# An antibody Fv against a SnoaL-like domain protein

Target, a SnoaL-like domain-containing protein from Hyphomicrobiales: MTFATPSPIKPTAHDLTERCRQTAADLVAAFAAQDIETIMSLFADDATYCDVQGAGQRGDEYHGKDAIRAAFLAGFDALGEHTYEAVAVAAEGTTAFASWVLIHGRADDPSAPRFDGADHFEMDENARVVLKKGWLKGLSAVLPEAA

Starting Fv: VH: DVQLQESGPSLVKPSQTLSLTCSVTGDSITNRPWSWIRKFPGNRLEYMGYVLYSGLTNYNPSLKSRISITRDTSKNQYYLDLNSVTTEDTATYYCANYGLDYWGQGTLVTVSA VL: DIVLTQSPATLSVTPGNSVSLSCRASQSVWSFFHWYQQKSHESPRLLIKYADSLESGIPSRFRGRGRGTRFRLSINSVETEDFGMYFCQQDKGGRWTFGGGTKLEIK

Predicted structure:
Amino acid sequence: MTFATPSPIKPTAHDLTERCRQTAADLVAAFAAQDIETIMSLFADDATYCDVQGAGQRGDEYHGKDAIRAAFLAGFDALGEHTYEAVAVAAEGTTAFASWVLIHGRADDPSAPRFDGADHFEMDENARVVLKKGWLKGLSAVLPEAA
Amino acid sequence: DVQLQESGPSLVKPSQTLSLTCSVTGDSITNRPWSWIRKFPGNRLEYMGYVLYSGLTNYNPSLKSRISITRDTSKNQYYLDLNSVTTEDTATYYCANYGLDYWGQGTLVTVSA
Amino acid sequence: DIVLTQSPATLSVTPGNSVSLSCRASQSVWSFFHWYQQKSHESPRLLIKYADSLESGIPSRFRGRGRGTRFRLSINSVETEDFGMYFCQQDKGGRWTFGGGTKLEIK
Repeated sequence: MTFATPSPIKPTAHDLTERCRQTAADLVAAFAAQDIETIMSLFADDATYCDVQGAGQRGDEYHGKDAIRAAFLAGFDALGEHTYEAVAVAAEGTTAFASWVLIHGRADDPSAPRFDGADHFEMDENARVVLKKGWLKGLSAVLPEAA
Repeated sequence: DVQLQESGPSLVKPSQTLSLTCSVTGDSITNRPWSWIRKFPGNRLEYMGYVLYSGLTNYNPSLKSRISITRDTSKNQYYLDLNSVTTEDTATYYCANYGLDYWGQGTLVTVSA
Repeated sequence: DIVLTQSPATLSVTPGNSVSLSCRASQSVWSFFHWYQQKSHESPRLLIKYADSLESGIPSRFRGRGRGTRFRLSINSVETEDFGMYFCQQDKGGRWTFGGGTKLEIK
């Protein structure tokens, strides 16, 4: 039995890789603006976020969009004025990495403290984030009283 | 040098869909986020939304049930569709890059019976 | 939404004199705050980014200052080309909003 279904444009491996790279680029841009609604729209419903803080192998873990949203907002409050600059974004298949600089202050202030960071992303077939796992240099300098 | 140009109808009837095109030259539209802004009579500016690197959109919540922003990367164009317009949607519509440092010339759209 | 309130609505000035415009945000936007000029029949033009960083090609008689909720734009020795509308804008949190504008006109 054959149906006349719409012919979806099936992405090649290169197309999915590029979509995942673009999602990672979008995330760095959205975090730079603290644009929580755009950030959360890039996550799958059952995603995991692994924070730079915490004692576990992957740091503190947050599961599902509600917990992840709350963790991101708490992080924005704890940091105060900050932004990010993307350094490099790369992907292979549904695995992506972004390296970036946390600017603790204004982007155009050369004296604002700067800390290198990175994120490992795993994504689904729709290029939505299912895992975000981060690293940050200088964590104790930027968040000296981790609770 | 990045340049933007709006195009579309200057007159739309109430309840119809307002559809505009922004043509971009001097850069690929996949290389940065792009936005739509409008200016009402009386000089009030309103951000409408933007489209990101991946094609994902962020919309003004007051418009989210009516707005759609899309891209055609082969034509280097992005589009605004605003559904179910009323006379209150009469405005000059601008396309701009995300940082709002490159703007099109603007196009006046009047919504009138 | 973050409401930006500009004052005054209109400023009348004789060329050569200096003026100051204010914009107040309903909550802190840190320095995610920008100023635009729009002359008749033109599109908006970015003047100042991040409250006080002058854009390339903008005359040094324009100066911005402020942080958090209170911002000012100053124009020293206003020239005839400066007349028009001035808008403040914030982009903290991805929900951009604009002030209602200040019209700078010849006295």

The site combined a helical face, running from Gln22 to Leu42 and including loop residues Gln34 and Asp35, with a neighbouring patch around Glu81, Arg106 and Asp108. CDR-H2 lay along the helices, while VL covered Ala33, Gln34 and the charged patch. Numbering is sequential along each chain; binder residues carry VH or VL, and unprefixed residues belong to the target.

All structures and effects on binding described here came from prediction, with nothing measured in a laboratory.

## CDR-H2 and the loop at Gln34 and Asp35

The first design had proline in place of VH Tyr53, which packed against Ala25 and Asp26 and hydrogen-bonded to Asp26 through its backbone. Predicted affinity fell sharply, and no reliable pose emerged. Proline has neither an aromatic ring nor a backbone NH, so it probably gave up both kinds of contact.

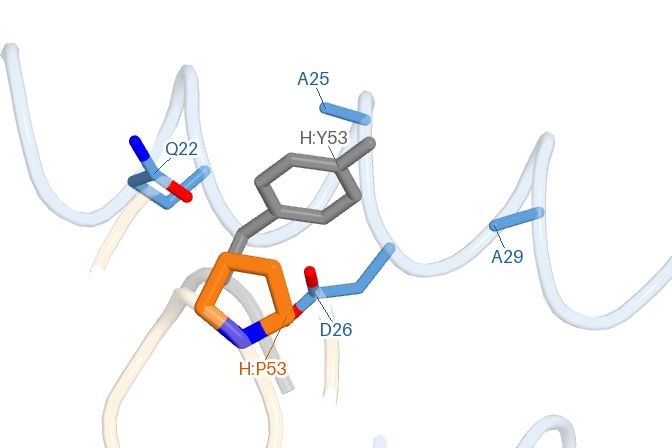
Proline in place of VH Tyr53 near Ala25 and Asp26, with the old side chain gray, the new one orange and target residues blue. These views use one predicted model apiece and draw its polar contacts as dashes; the text goes by what most predictions agree on, which may be fewer bonds.

The next design combined glycine in place of VH Tyr50, a hydrogen-bond partner of Asp35, with tryptophan in place of VL Phe32, which rested on Gln34. It was a far poorer predicted binder and could not be placed with confidence. The missing hydroxyl, the bulkier ring or both may have been responsible.

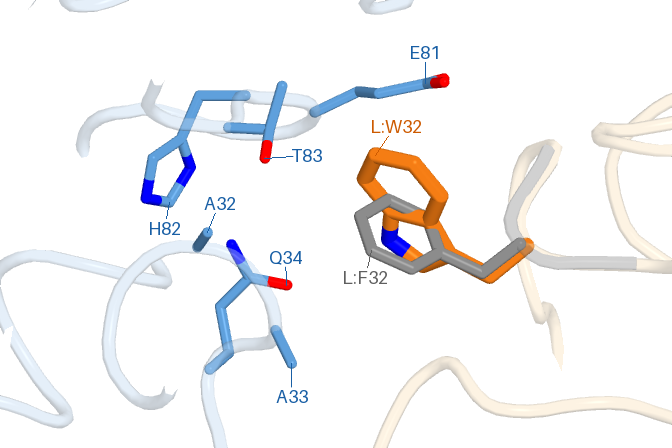
Tryptophan in place of VL Phe32, overlaid on the earlier design's pose beside Ala33, Gln34 and Glu81.

Threonine in place of VH Tyr53 again changed the residue lying on Ala25 and Asp26. The modelled interface deteriorated greatly, leaving the pose uncertain. Since threonine retains a backbone NH, the feature missing from both replacements was likely the ring's broad contact with the helix.

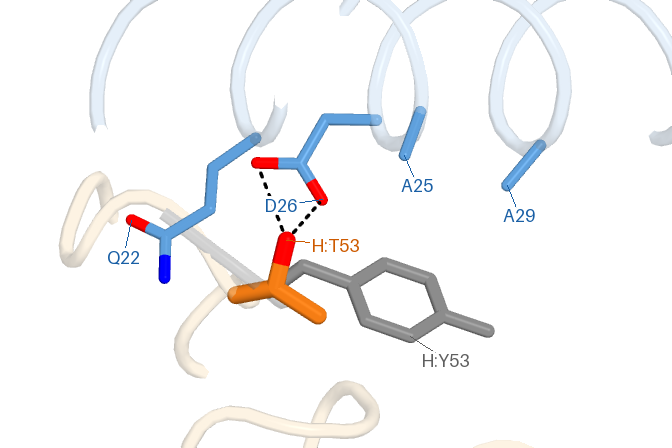
Threonine in place of VH Tyr53, with Gln22, Ala25, Asp26 and Ala29.

Valine went in place of VL Gly94, a CDR-L3 residue that only grazed Ala33 and Asp35. Predicted affinity fell steeply, with no dependable pose. The adjacent VL Gly93 made a backbone-to-backbone hydrogen bond with Ala33, and this close approach may have needed glycine's small size or unusual backbone angles.

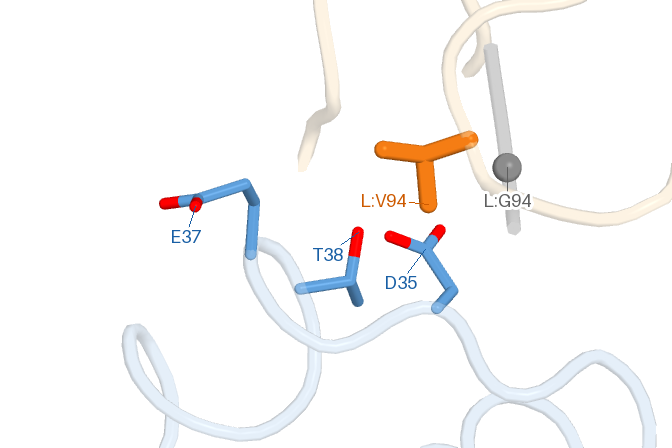
Valine in place of VL Gly94, overlaid on the earlier design's pose near Asp35, Glu37 and Thr38.

## CDR-L1, CDR-L2 and the helical flank

Phenylalanine was tried in place of VL Trp30, whose ring lay across Gln34, Gly80 and Glu81. This design was a much poorer predicted binder. Phenylalanine still touched Gly80 and Glu81 but not Gln34, suggesting that the larger indole was needed to span both loops.

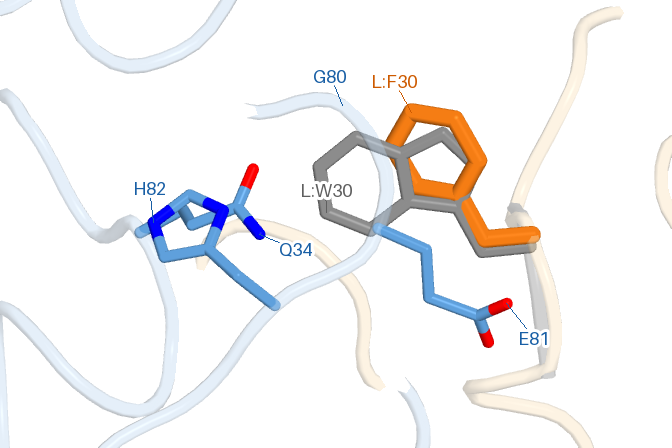
Phenylalanine in place of VL Trp30, among Gln34, Gly80, Glu81 and His82.

Valine in place of VH Leu56, which packed on Leu42, came together with glutamine in place of VL Tyr50, which packed on Asp108. The modelled interface improved, and this became the working design. Both new residues kept those partners, while VL Phe32 gained contact with Ala33 and VL Arg67 with Arg106. Smaller side chains may have let the Fv settle closer, though neither mutation could be credited separately.

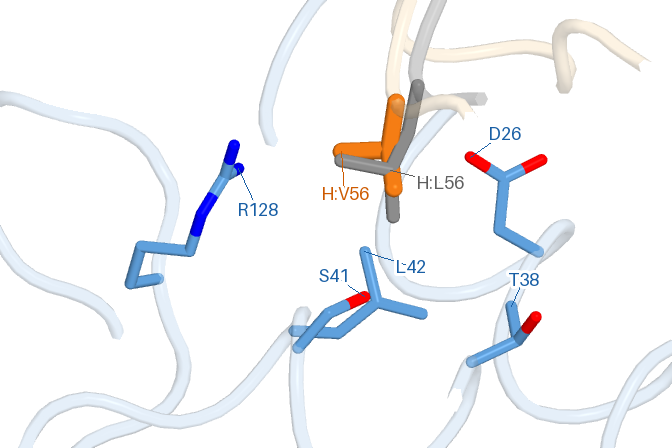
Valine in place of VH Leu56, near Thr38, Ser41 and Leu42.

Glycine was then put in place of both VL Ser31 and VL Asp52. The serine hydrogen-bonded to Glu81 through side chain and backbone and touched Arg106; the aspartate formed a salt bridge with Arg106 but sat near the like-charged Asp108. Predicted affinity fell. VL Gly31 only brushed its former partners, and VL Ser53 lost its bond to Asp108. VL Gly52 made a backbone hydrogen bond to Asp108 and VL Phe32 reached Thr83, but these gains and the relief from repulsion apparently did not repay the lost polar contacts.

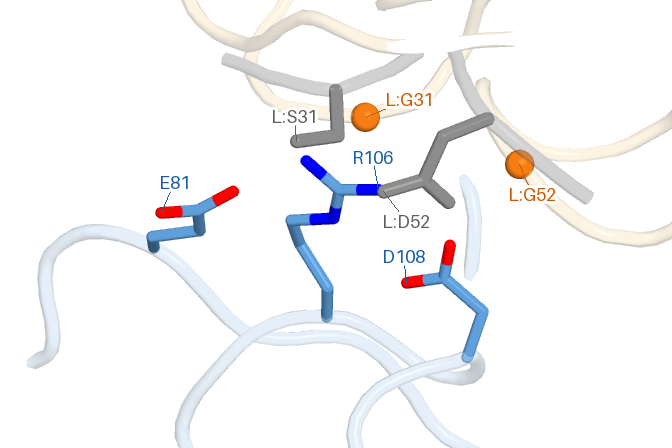
Glycine in place of VL Ser31 and VL Asp52, facing Glu81, Arg106 and Asp108.

Another design had arginine in place of VL Phe32, which by then packed on Ala33 and Gln34. It was a better predicted binder and became the working design. Arginine kept the Ala33 contact and hydrogen-bonded to Gln34 and to the backbones of Ala32 and His82. VL Ser53 gained a bond to Arg106, while the contacts of VH Tyr53 with Gln22 and VL Arg67 with Arg106 disappeared. The guanidinium group probably satisfied backbone carbonyls to which a phenyl ring could offer no hydrogen bond.

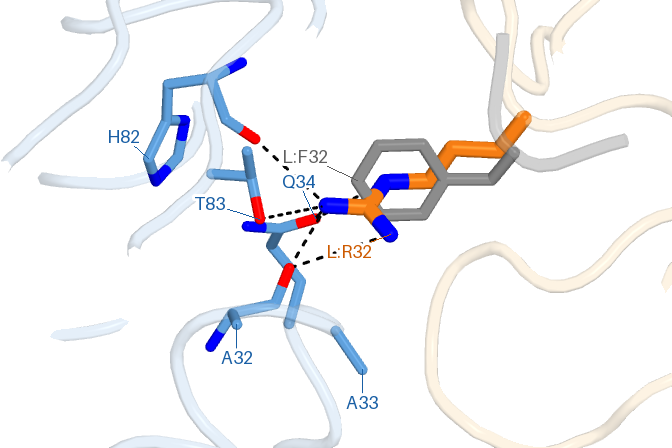
Arginine in place of VL Phe32, among Ala32, Ala33, Gln34, His82 and Thr83.

Histidine in place of VL Ser53, which hydrogen-bonded to Arg106 and Asp108, was paired with lysine in place of VL Gly94, at the edge of Ala33 and Asp35. The modelled interface deteriorated severely, and no trustworthy pose was found. The result fitted a need for glycine at VL position 94, although histidine might also have disrupted the serine's bonds.

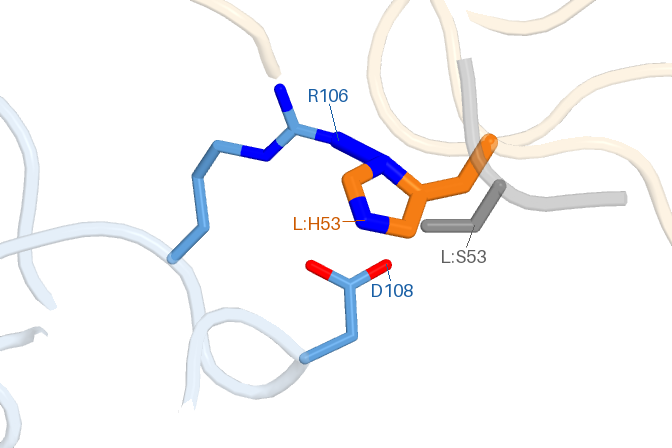
Histidine in place of VL Ser53, beside Arg106 and Asp108.

In CDR-H2, glutamine in place of VH Leu52, which packed on Asp26, accompanied threonine in place of VH Tyr53, which covered Ala25 and Asp26. Predicted affinity fell. Glutamine touched Asp26 and Thr38, and threonine, in a defined pose this time, hydrogen-bonded to Gln22 and Asp26. However, the Ala25 contact vanished, as did the VH Ser54 backbone bond to Asp26, the VH Asn58 bond to Asp35 and VL Ser31's contact with Arg106. The new polar contacts seemed a poor exchange for the original packing and bonds.

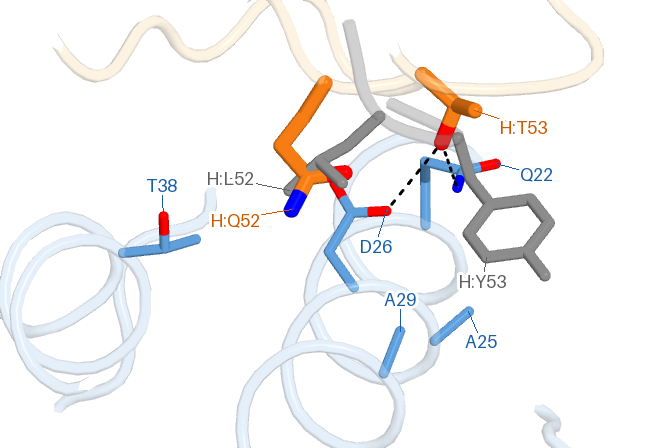
Glutamine in place of VH Leu52 and threonine in place of VH Tyr53, near Gln22, Ala25, Asp26 and Thr38.

Methionine in place of VL Ser31, the partner of Glu81 and Arg106, was combined with threonine in place of VL Ser53, the partner of Arg106 and Asp108. This was a far poorer predicted binder. Methionine only packed on Arg106, threonine bonded only to Asp108, and VH Tyr53 traded Ala25 for Gln22. As in the double-glycine design, losing the bonds to Glu81 was a plausible cause, but the paired mutations left this unresolved.

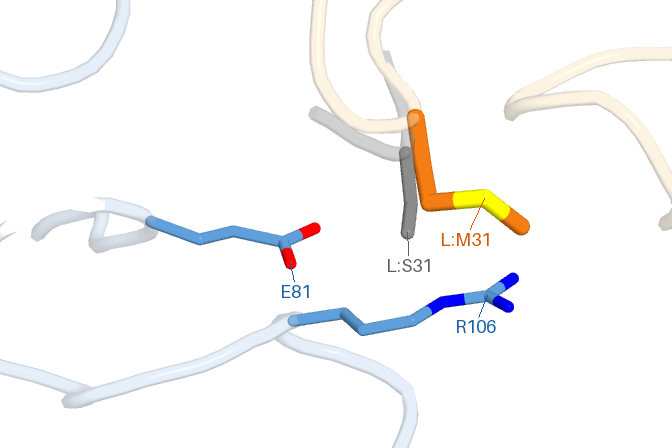
Methionine in place of VL Ser31, next to Glu81 and Arg106.

Tryptophan was next put in place of VL Arg32, which touched Ala33 and bonded to Ala32, Gln34 and His82. The modelled interface deteriorated. Tryptophan packed on Ala33 and Gln34 without those hydrogen bonds. VL Ser31 also lost its backbone bond to Glu81 and its contact with Arg106, and VH Tyr53 left Ala25. This position appeared to reward hydrogen-bond donors more than aromatic bulk.

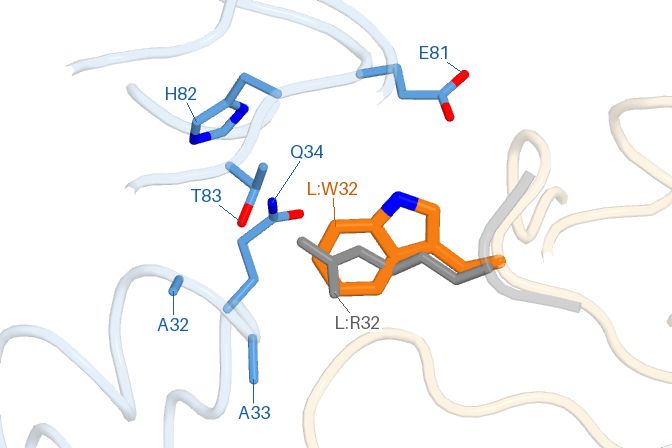
Tryptophan in place of VL Arg32, with Ala32, Ala33, Gln34 and His82.

## CDR-H1 and CDR-L3

Leucine was introduced in place of VH Pro33, a CDR-H1 residue with no consistent target contact. Predicted affinity rose, making this the working design. Leucine only skimmed Ala29, too little to explain the gain clearly; removing proline's backbone constraint may have helped.

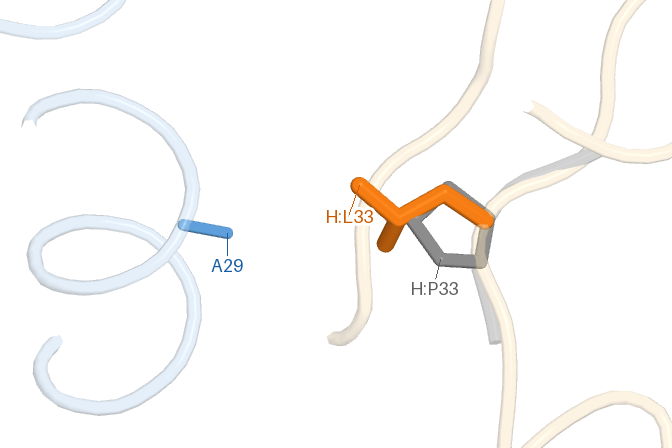
Leucine in place of VH Pro33, near Ala29.

Threonine went in place of VL Trp96, which likewise had no lasting contact with the target. The modelled interface improved, and the mutation joined the working design. Threonine made no steady contact either, so the contacts did not explain the result. An indirect effect on CDR-L3 shape or VH–VL packing was possible.

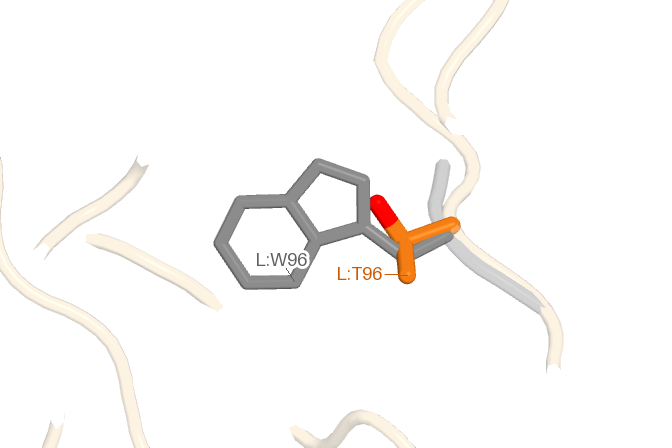
Threonine in place of VL Trp96, with no target residue close enough to be drawn.

## The complete interface

That last design was the best overall, a far better predicted binder than the starting Fv, with a confidently modelled interface. It carried VH Leu33 and VH Val56 together with VL Arg32, VL Gln50 and VL Thr96. In this model, VL Gln50 made a backbone hydrogen bond with Arg106.

Final Fv: VH: DVQLQESGPSLVKPSQTLSLTCSVTGDSITNRLWSWIRKFPGNRLEYMGYVLYSGVTNYNPSLKSRISITRDTSKNQYYLDLNSVTTEDTATYYCANYGLDYWGQGTLVTVSA VL: DIVLTQSPATLSVTPGNSVSLSCRASQSVWSRFHWYQQKSHESPRLLIKQADSLESGIPSRFRGRGRGTRFRLSINSVETEDFGMYFCQQDKGGRTTFGGGTKLEIK

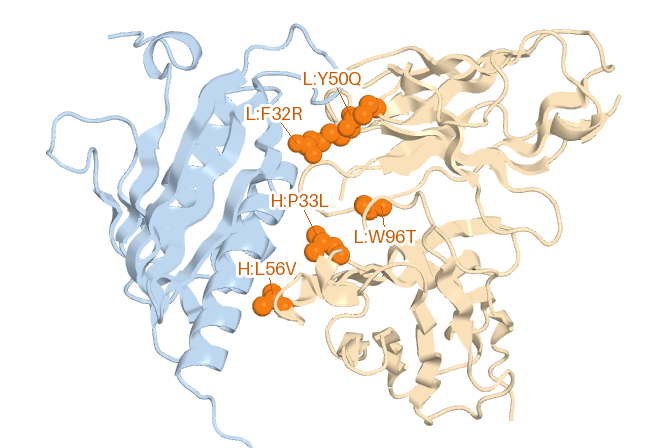
The whole final complex, with the target pale blue, the binder pale orange and side chains that differ from the start as orange spheres.

On the helical face, the predictions favored an aromatic ring at VH Tyr53 over Ala25 and Asp26, with aliphatic packing from VH Leu52 and VH Val56. Hydrogen bonds from VH Ser54 to Asp26, VH Tyr50 to Asp35 and VH Asn58 to Asp35 and Thr38 completed that side, though none was tested alone.

Around Gln34, they favored the wide indole of VL Trp30 and the long hydrogen-bond donor VL Arg32, with glycine at VL position 94 beside the backbone bond to Ala33. The charged patch suited small polar residues, VL Ser31 and VL Ser53, alongside salt bridges from VL Asp52 to Arg106 and VL Arg67 to Glu81. Away from the main contacts, VH Leu33 and VL Thr96 were preferred for unclear reasons.

The predictions argued against shrinking VH Tyr53 or VL Trp30, adding a side chain at VL Gly94, returning an aromatic ring to VL position 32, or stripping hydrogen bonds from the charged patch.